Q: The target is a SnoaL-like domain-containing protein from Pseudomonadota. Its site combines a helix, strands and loops, with hydrophobic side chains bordered by charged ones.

The target sequence is: MSDAVTDYDHLLRSNLNRVFNERDPAKREAAIAELFVETPVMFEPTDIVQGRDAISQVAGQLLQKFGADFAFVPIATAVGHHGLARLAWQAGPRGGPVAVTGADVAEIVDGRIARLWVLLDPPT

The starting 67-residue minibinder is: VELRDFTRTERFALIMFIPVAPRFGREYRRYGPGAYSPSVYRWYERVRRNILAAIAAAARRRAARRR

The two are predicted to dock like this:
Amino acid sequence: MSDAVTDYDHLLRSNLNRVFNERDPAKREAAIAELFVETPVMFEPTDIVQGRDAISQVAGQLLQKFGADFAFVPIATAVGHHGLARLAWQAGPRGGPVAVTGADVAEIVDGRIARLWVLLDPPT
Amino acid sequence: VELRDFTRTERFALIMFIPVAPRFGREYRRYGPGAYSPSVYRWYERVRRNILAAIAAAARRRAARRR
Repeated sequence: MSDAVTDYDHLLRSNLNRVFNERDPAKREAAIAELFVETPVMFEPTDIVQGRDAISQVAGQLLQKFGADFAFVPIATAVGHHGLARLAWQAGPRGGPVAVTGADVAEIVDGRIARLWVLLDPPT
Repeated sequence: VELRDFTRTERFALIMFIPVAPRFGREYRRYGPGAYSPSVYRWYERVRRNILAAIAAAARRRAARRR
């Protein structure tokens, strides 16, 4: 057992970098098994994505549609307590402009992501 | 077309793209072709083509349902 303080920033940054920026499906799926509960749910603005396999497929297909230079980048340290955390991010071509901004809000259970809300900032 | 005509991934990609196009248009109008490097414009055009292809596919799915 550990009463170790959950490192919300490490967990949510790891999700961005090892899942949503990871184009190798084997590596992405290994990271999902490490970072997510067995039956996670991801809430997107228009869809509910249920299960580890579905999350991997959504991430990979999104990266394919946005091309090899596209990446999510954290823009602040995550804030969290009592099993809820938020990480603000931006996304766009590496070395290029910010194309979109948003935030991940996650429910954390036993150090793993159980539910993940992907929030997109409105257009400006 | 309607959101149900898109696959799940197409819907998310489309919604992420909605703020991108106006930003690129404003920057291009403000600074001209020098706003970004050529590789950034190539990236934008690739993404735009992928999104337009998703819209076309959604339109075909809608037409097939109406038959």

What are the comparisons based on?

A: Structures and binding changes alike are computed, not measured. Each mutant is made from the best design so far, the incumbent, and compared with it.

Q: Binder E10, in helix 1, only grazes target K65. Does E10D damage binding?

A: It doesn't; predicted binding is about level, and the incumbent stays. D10 forms a salt bridge with target K65, while binder R23 loses its hydrogen bond to the target A99 backbone. These changes may cancel.

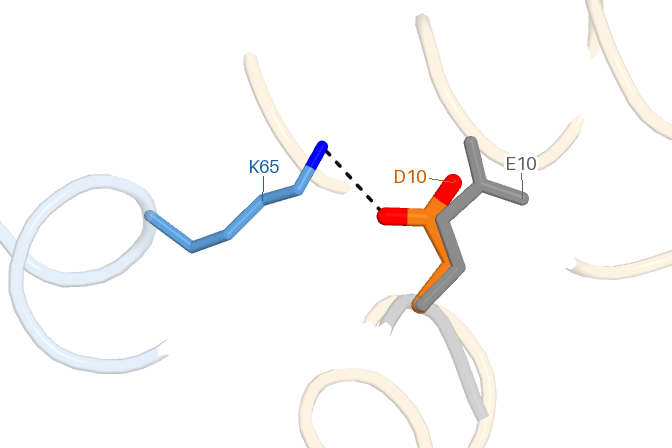
E10D beside target K65, with the old side chain gray, the new one orange and target residues blue. Only one of the repeated predictions is pictured each time, with dashes for its possible hydrogen bonds; some don't hold up in repeat predictions, and the text doesn't count them.

Q: Binder P19, in helix 1, rests against target V100 and P123. Would P19W disrupt binding?

A: No, modelled binding looks undisturbed, and proline stays. W19 touches target P122 and P123 but leaves V100, so the large ring seems to exchange one contact for another.

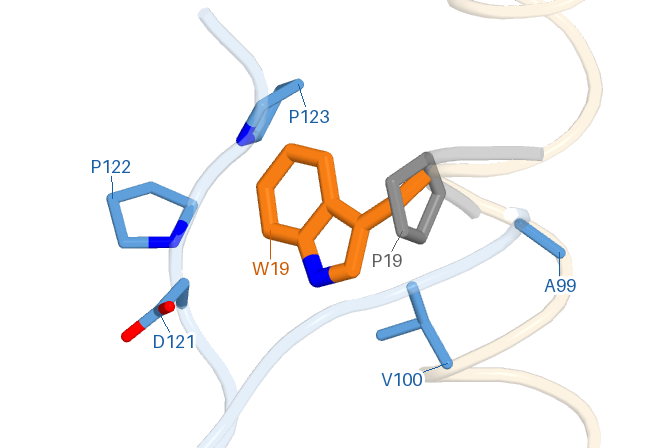
P19W with target V100, P122 and P123.

Q: Binder R8, in helix 1, lies against target D47 and V58. Is binding increased, decreased or unchanged by R8I?

A: Increased, in the prediction, so R8I is carried forward. I8 keeps only the contact with target D47. A compact, less flexible side chain may fit better, though the contacts alone don't explain the gain.

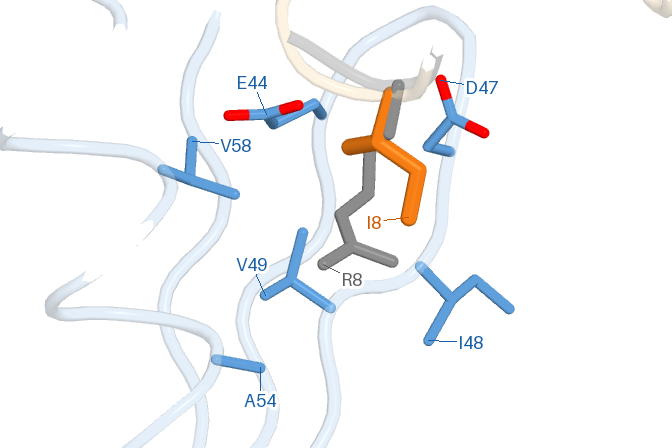
R8I with target E44, D47, V49 and V58.

Q: Binder I8 now sits against target D47. Is it correct that I8H outperforms the incumbent?

A: No, it is predicted to underperform. H8 hydrogen-bonds to target E44 and touches D47 and V49, but binder R11 loses contact with target T46, and binder I15 with target P45. Accommodating the ring may unsettle its neighbours.

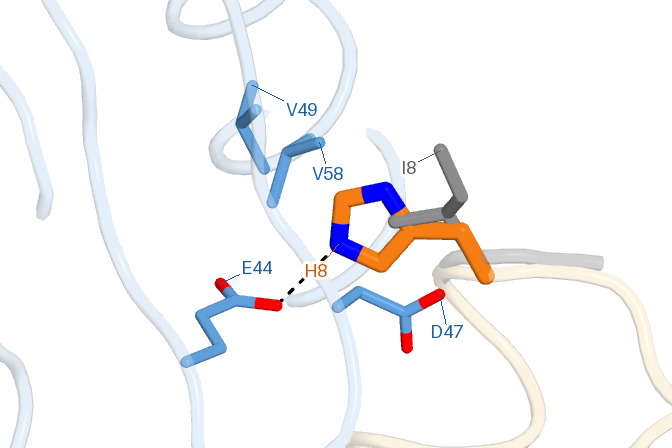
I8H with target E44, D47 and V49.

Q: Binder L3, in a loop near the N-terminus, has no lasting target contact. Assess whether L3R damages binding.

A: It doesn't; predicted binding improves, and L3R joins the incumbent. R3 forms a salt bridge with target D47 and a hydrogen bond to the target T46 backbone. The long, positive side chain probably anchors the loop to this acidic edge.

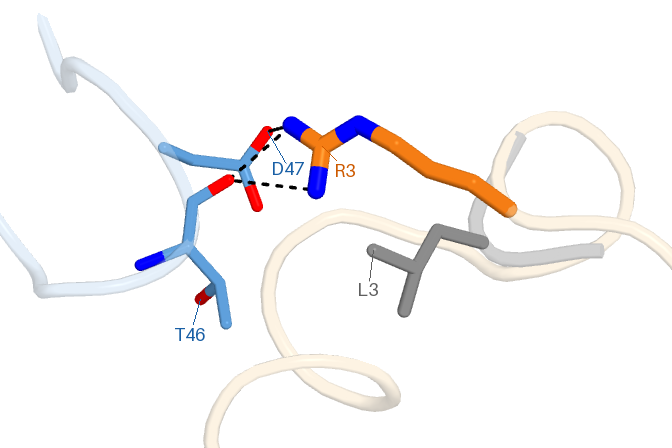
L3R with target T46 and D47.

Q: Binder V20, in helix 1, touches target A99. Would V20I disrupt binding?

A: No, computed binding is much the same, so valine remains. I20 still meets target A99, and binder A13 gains contact with target F66, but the extra carbon apparently adds little.

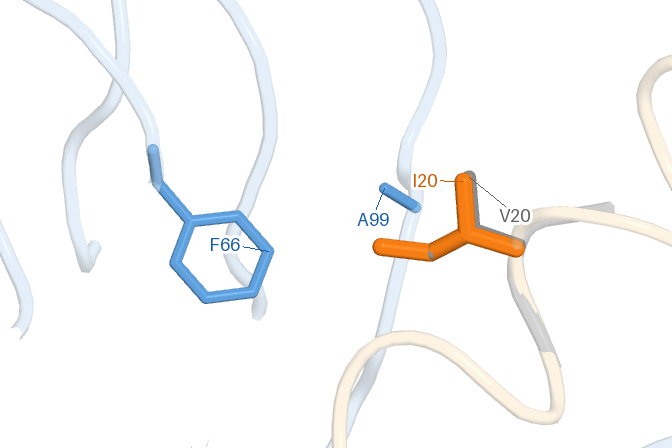
V20I with target F66 and A99.

Q: Binder W43, in helix 2, hydrogen-bonds to the target F66 backbone and nestles against target F70 and P93. How would you classify the effect of W43Y?

A: Predicted binding is sharply decreased. Of those contacts Y43 keeps only target P93, although binder A13 and F17 now touch target F66. Tyrosine probably cannot match the indole's broad face and the placement of its NH.

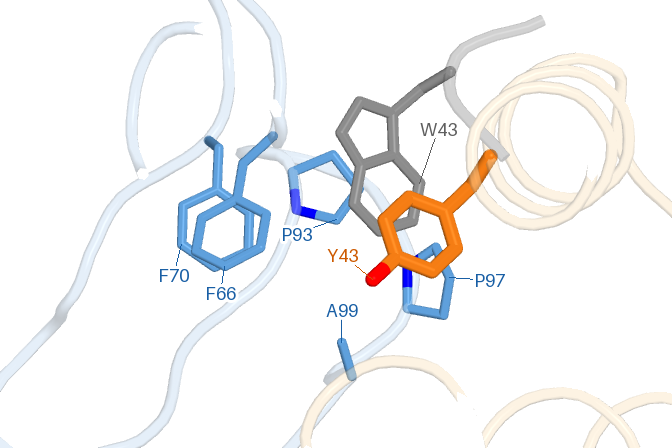
W43Y with target F66, F70 and P93.

Q: In binder helix 1, E10 grazes target K65, A13 brushes target L62, K65 and F66, and M16 sits among target L62, F66, F70, F72 and L120. Does E10A/A13M/M16R outperform the incumbent?

A: No, it is predicted to do far worse, and no reliable bound arrangement emerges. Burying arginine's charge in a hydrophobic pocket is a plausible cause, as is crowding at position 13, but the substitutions cannot be judged separately.

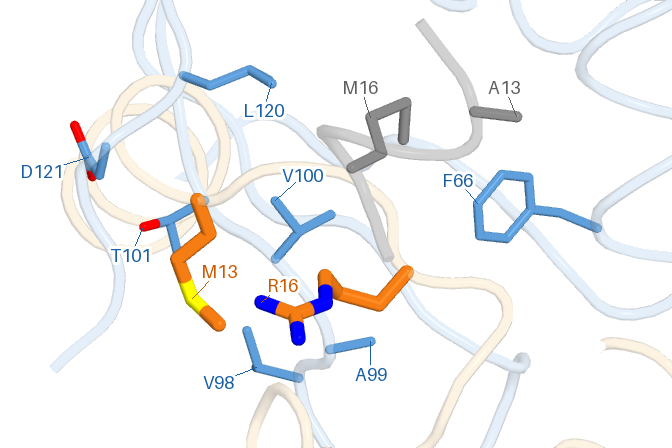
M16R and A13M laid onto the earlier design's pose, with target F66, V100 and L120.

Q: Returning to binder I8, against target D47, does I8L damage binding?

A: It does; modelled binding suffers. L8 touches target D47 and V49, while binder T9 loses contact with target L62. Since isoleucine beats leucine as well as arginine and histidine, its particular shape may matter more than hydrophobicity alone.

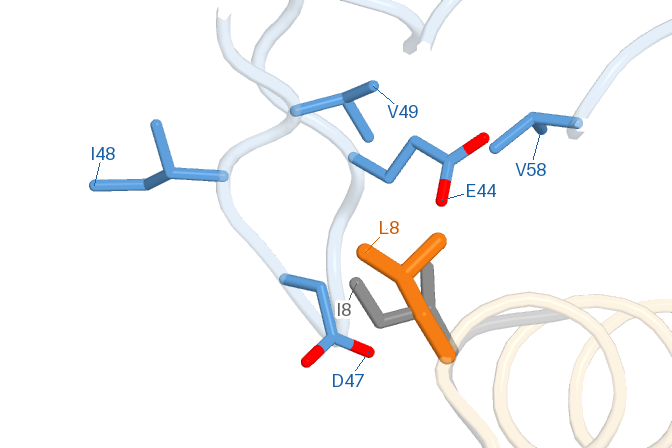
I8L with target D47, V49 and V58.

Q: Binder R3 pairs with target D47 and hydrogen-bonds to the target T46 backbone. Would R3Q disrupt binding?

A: Yes, binding is expected to weaken. Q3, like the original leucine, makes no persistent target contact. Polarity alone seems insufficient, which points to arginine's charge and reach.

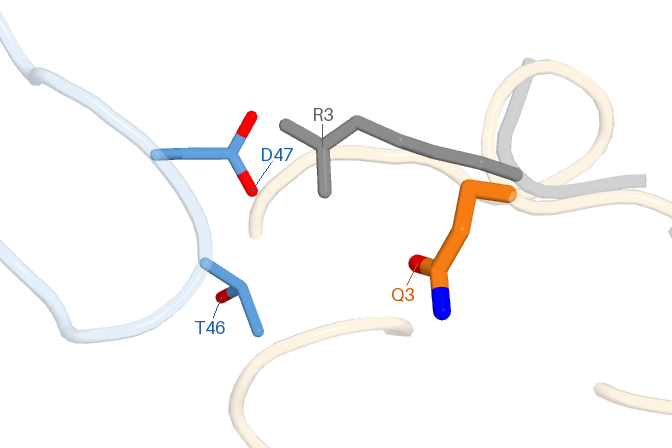
R3Q with target T46 and D47.

Q: Binder T9, in helix 1, hydrogen-bonds to target Q61 and fits against target Q61, L62 and K65. Does T9R leave binding increased, decreased or unchanged?

A: Greatly decreased, by prediction, and the binder cannot be placed with confidence. Arginine may be too long for this close approach to the target helix, and target K65 may repel it.

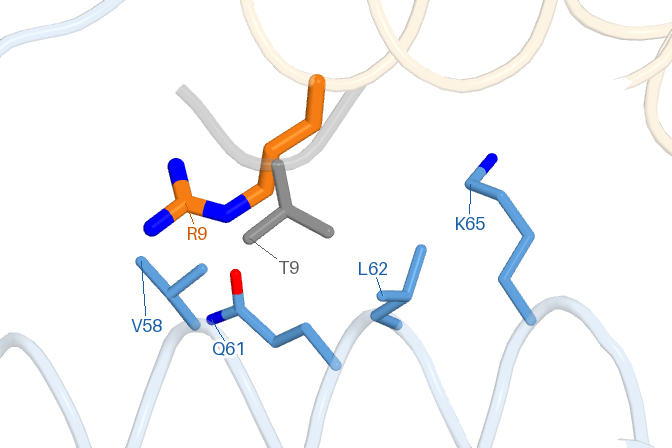
T9R with target Q61, L62 and K65.

Q: Binder R3 holds target T46 and D47, and binder A13 lightly touches target L62, K65 and F66. Binder N50, in helix 2, hydrogen-bonds to the target K65 backbone. Is it correct that R3A/A13G/N50L beats the incumbent?

A: No, predicted binding is far poorer, with no dependable bound structure. Alanine and leucine side chains cannot make those polar bonds, and glycine can loosen a helix. Any of these could contribute.

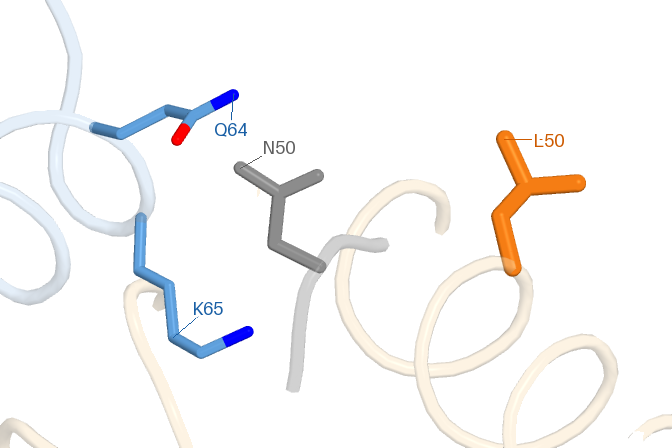
N50L laid onto the earlier design's pose, with target Q64 and K65.

Q: In binder helix 1, I15 touches target T46 and L120, and P19 touches target V100 and P123. Binder R46, in helix 2, has no stable target contact. Assess whether I15R/P19L/R46E damages binding.

A: It doesn't; computed binding improves, and all three are carried forward. R15 keeps only target T46, L19 reaches target L120 as well as V100 and P123, and binder E46 skims target G67. Binder M16 loses target F72. Leucine may fill the hydrophobic surface and suit the helix better than proline, but no mutant isolates its contribution.

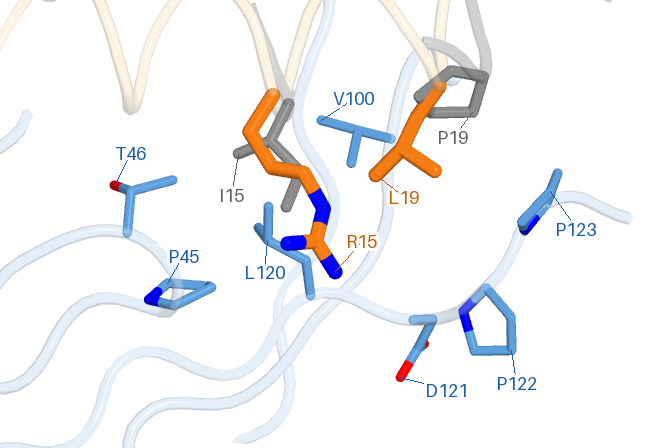
P19L and I15R with target T46, V100, L120 and P123.

Q: Binder V47, in helix 2, leans on target F66. Would V47Y disrupt binding?

A: No, predicted binding looks undisturbed, and valine stays. Y47 touches target K65 as well as F66. Other contacts appear too, but binder F12 loses target V118 and binder M16 loses target L62, so the packing seems merely redistributed.

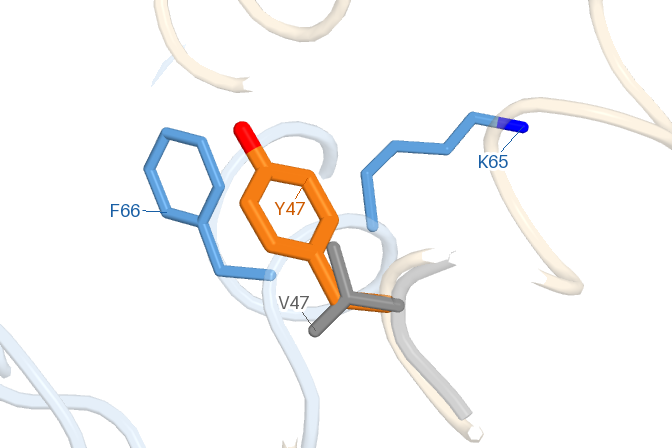
V47Y with target K65 and F66.

Q: Binder R23, in helix 1, hydrogen-bonds to target T124 and the backbone of target V98 and A99. Classify the effect of R23K.

A: Essentially unchanged in the model, so arginine remains. K23 retains only the bond to the target A99 backbone, suggesting that the others contribute little.

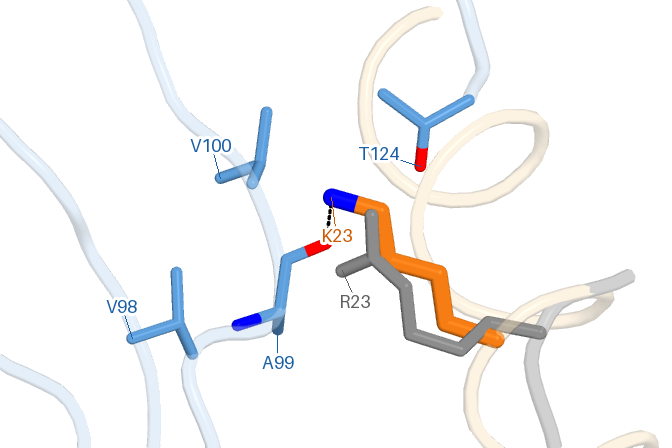
R23K with target V98, A99 and T124.

Q: Binder P22, in helix 1, makes no consistent target contact. Does P22A outperform the incumbent?

A: Yes, it is predicted to bind better and becomes the incumbent. A22 only brushes target P123, but binder V20 gains target V100. Binder R23 settles against target V98 and A99, while losing its hydrogen bond to V98. Replacing proline may relax the helix and seat its neighbours better.

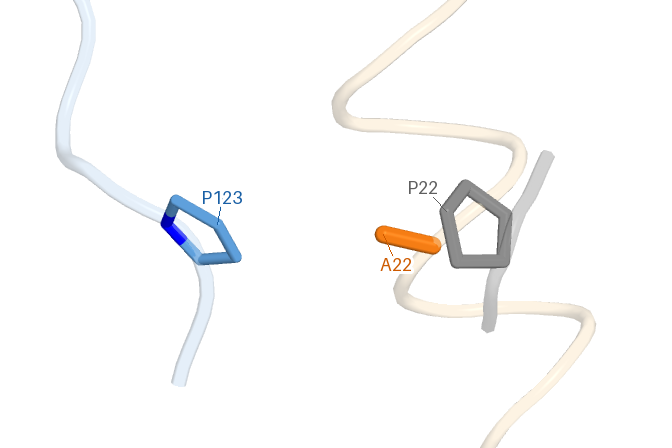
P22A with target P123.

Q: Which design is best overall?

A: The one carrying L3R/R8I/I15R/P19L/P22A/R46E. It is predicted to bind far better than the start, and its interface is modelled with confidence.

Its sequence is: VERRDFTITERFALRMFILVAARFGREYRRYGPGAYSPSVYRWYEEVRRNILAAIAAAARRRAARRR

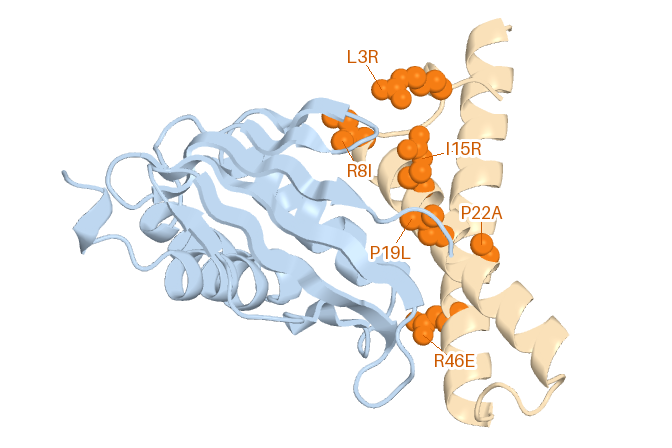
The whole final complex, with the target pale blue, the binder pale orange and side chains that differ from the start as orange spheres.

Q: What does this target want from a binder?

A: The predictions favor a hydrophobic face on helix 1, where binder F12, M16, L19 and V20 cover target L62, F66, F70, V100, V118 and L120. On helix 2 they favor tryptophan at 43, bonded to the target F66 backbone, with binder V47 and N50 touching the target helix nearby. At the acidic edge around target D47, they prefer arginine at binder position 3 and isoleucine at 8, alongside binder R11's salt bridge. Small, polar threonine suits position 9, and alanine suits 22 better than proline. Binder R15, L19 and E46 are supported only as a set.

The predictions disfavor arginine at binder position 9, tyrosine at 43, histidine or leucine at 8, and glutamine at 3. Charge at 16, changes at 13 and losing N50 look risky, though that evidence comes from combined substitutions. Extra bulk from P19W, V20I or V47Y brings no clear predicted gain.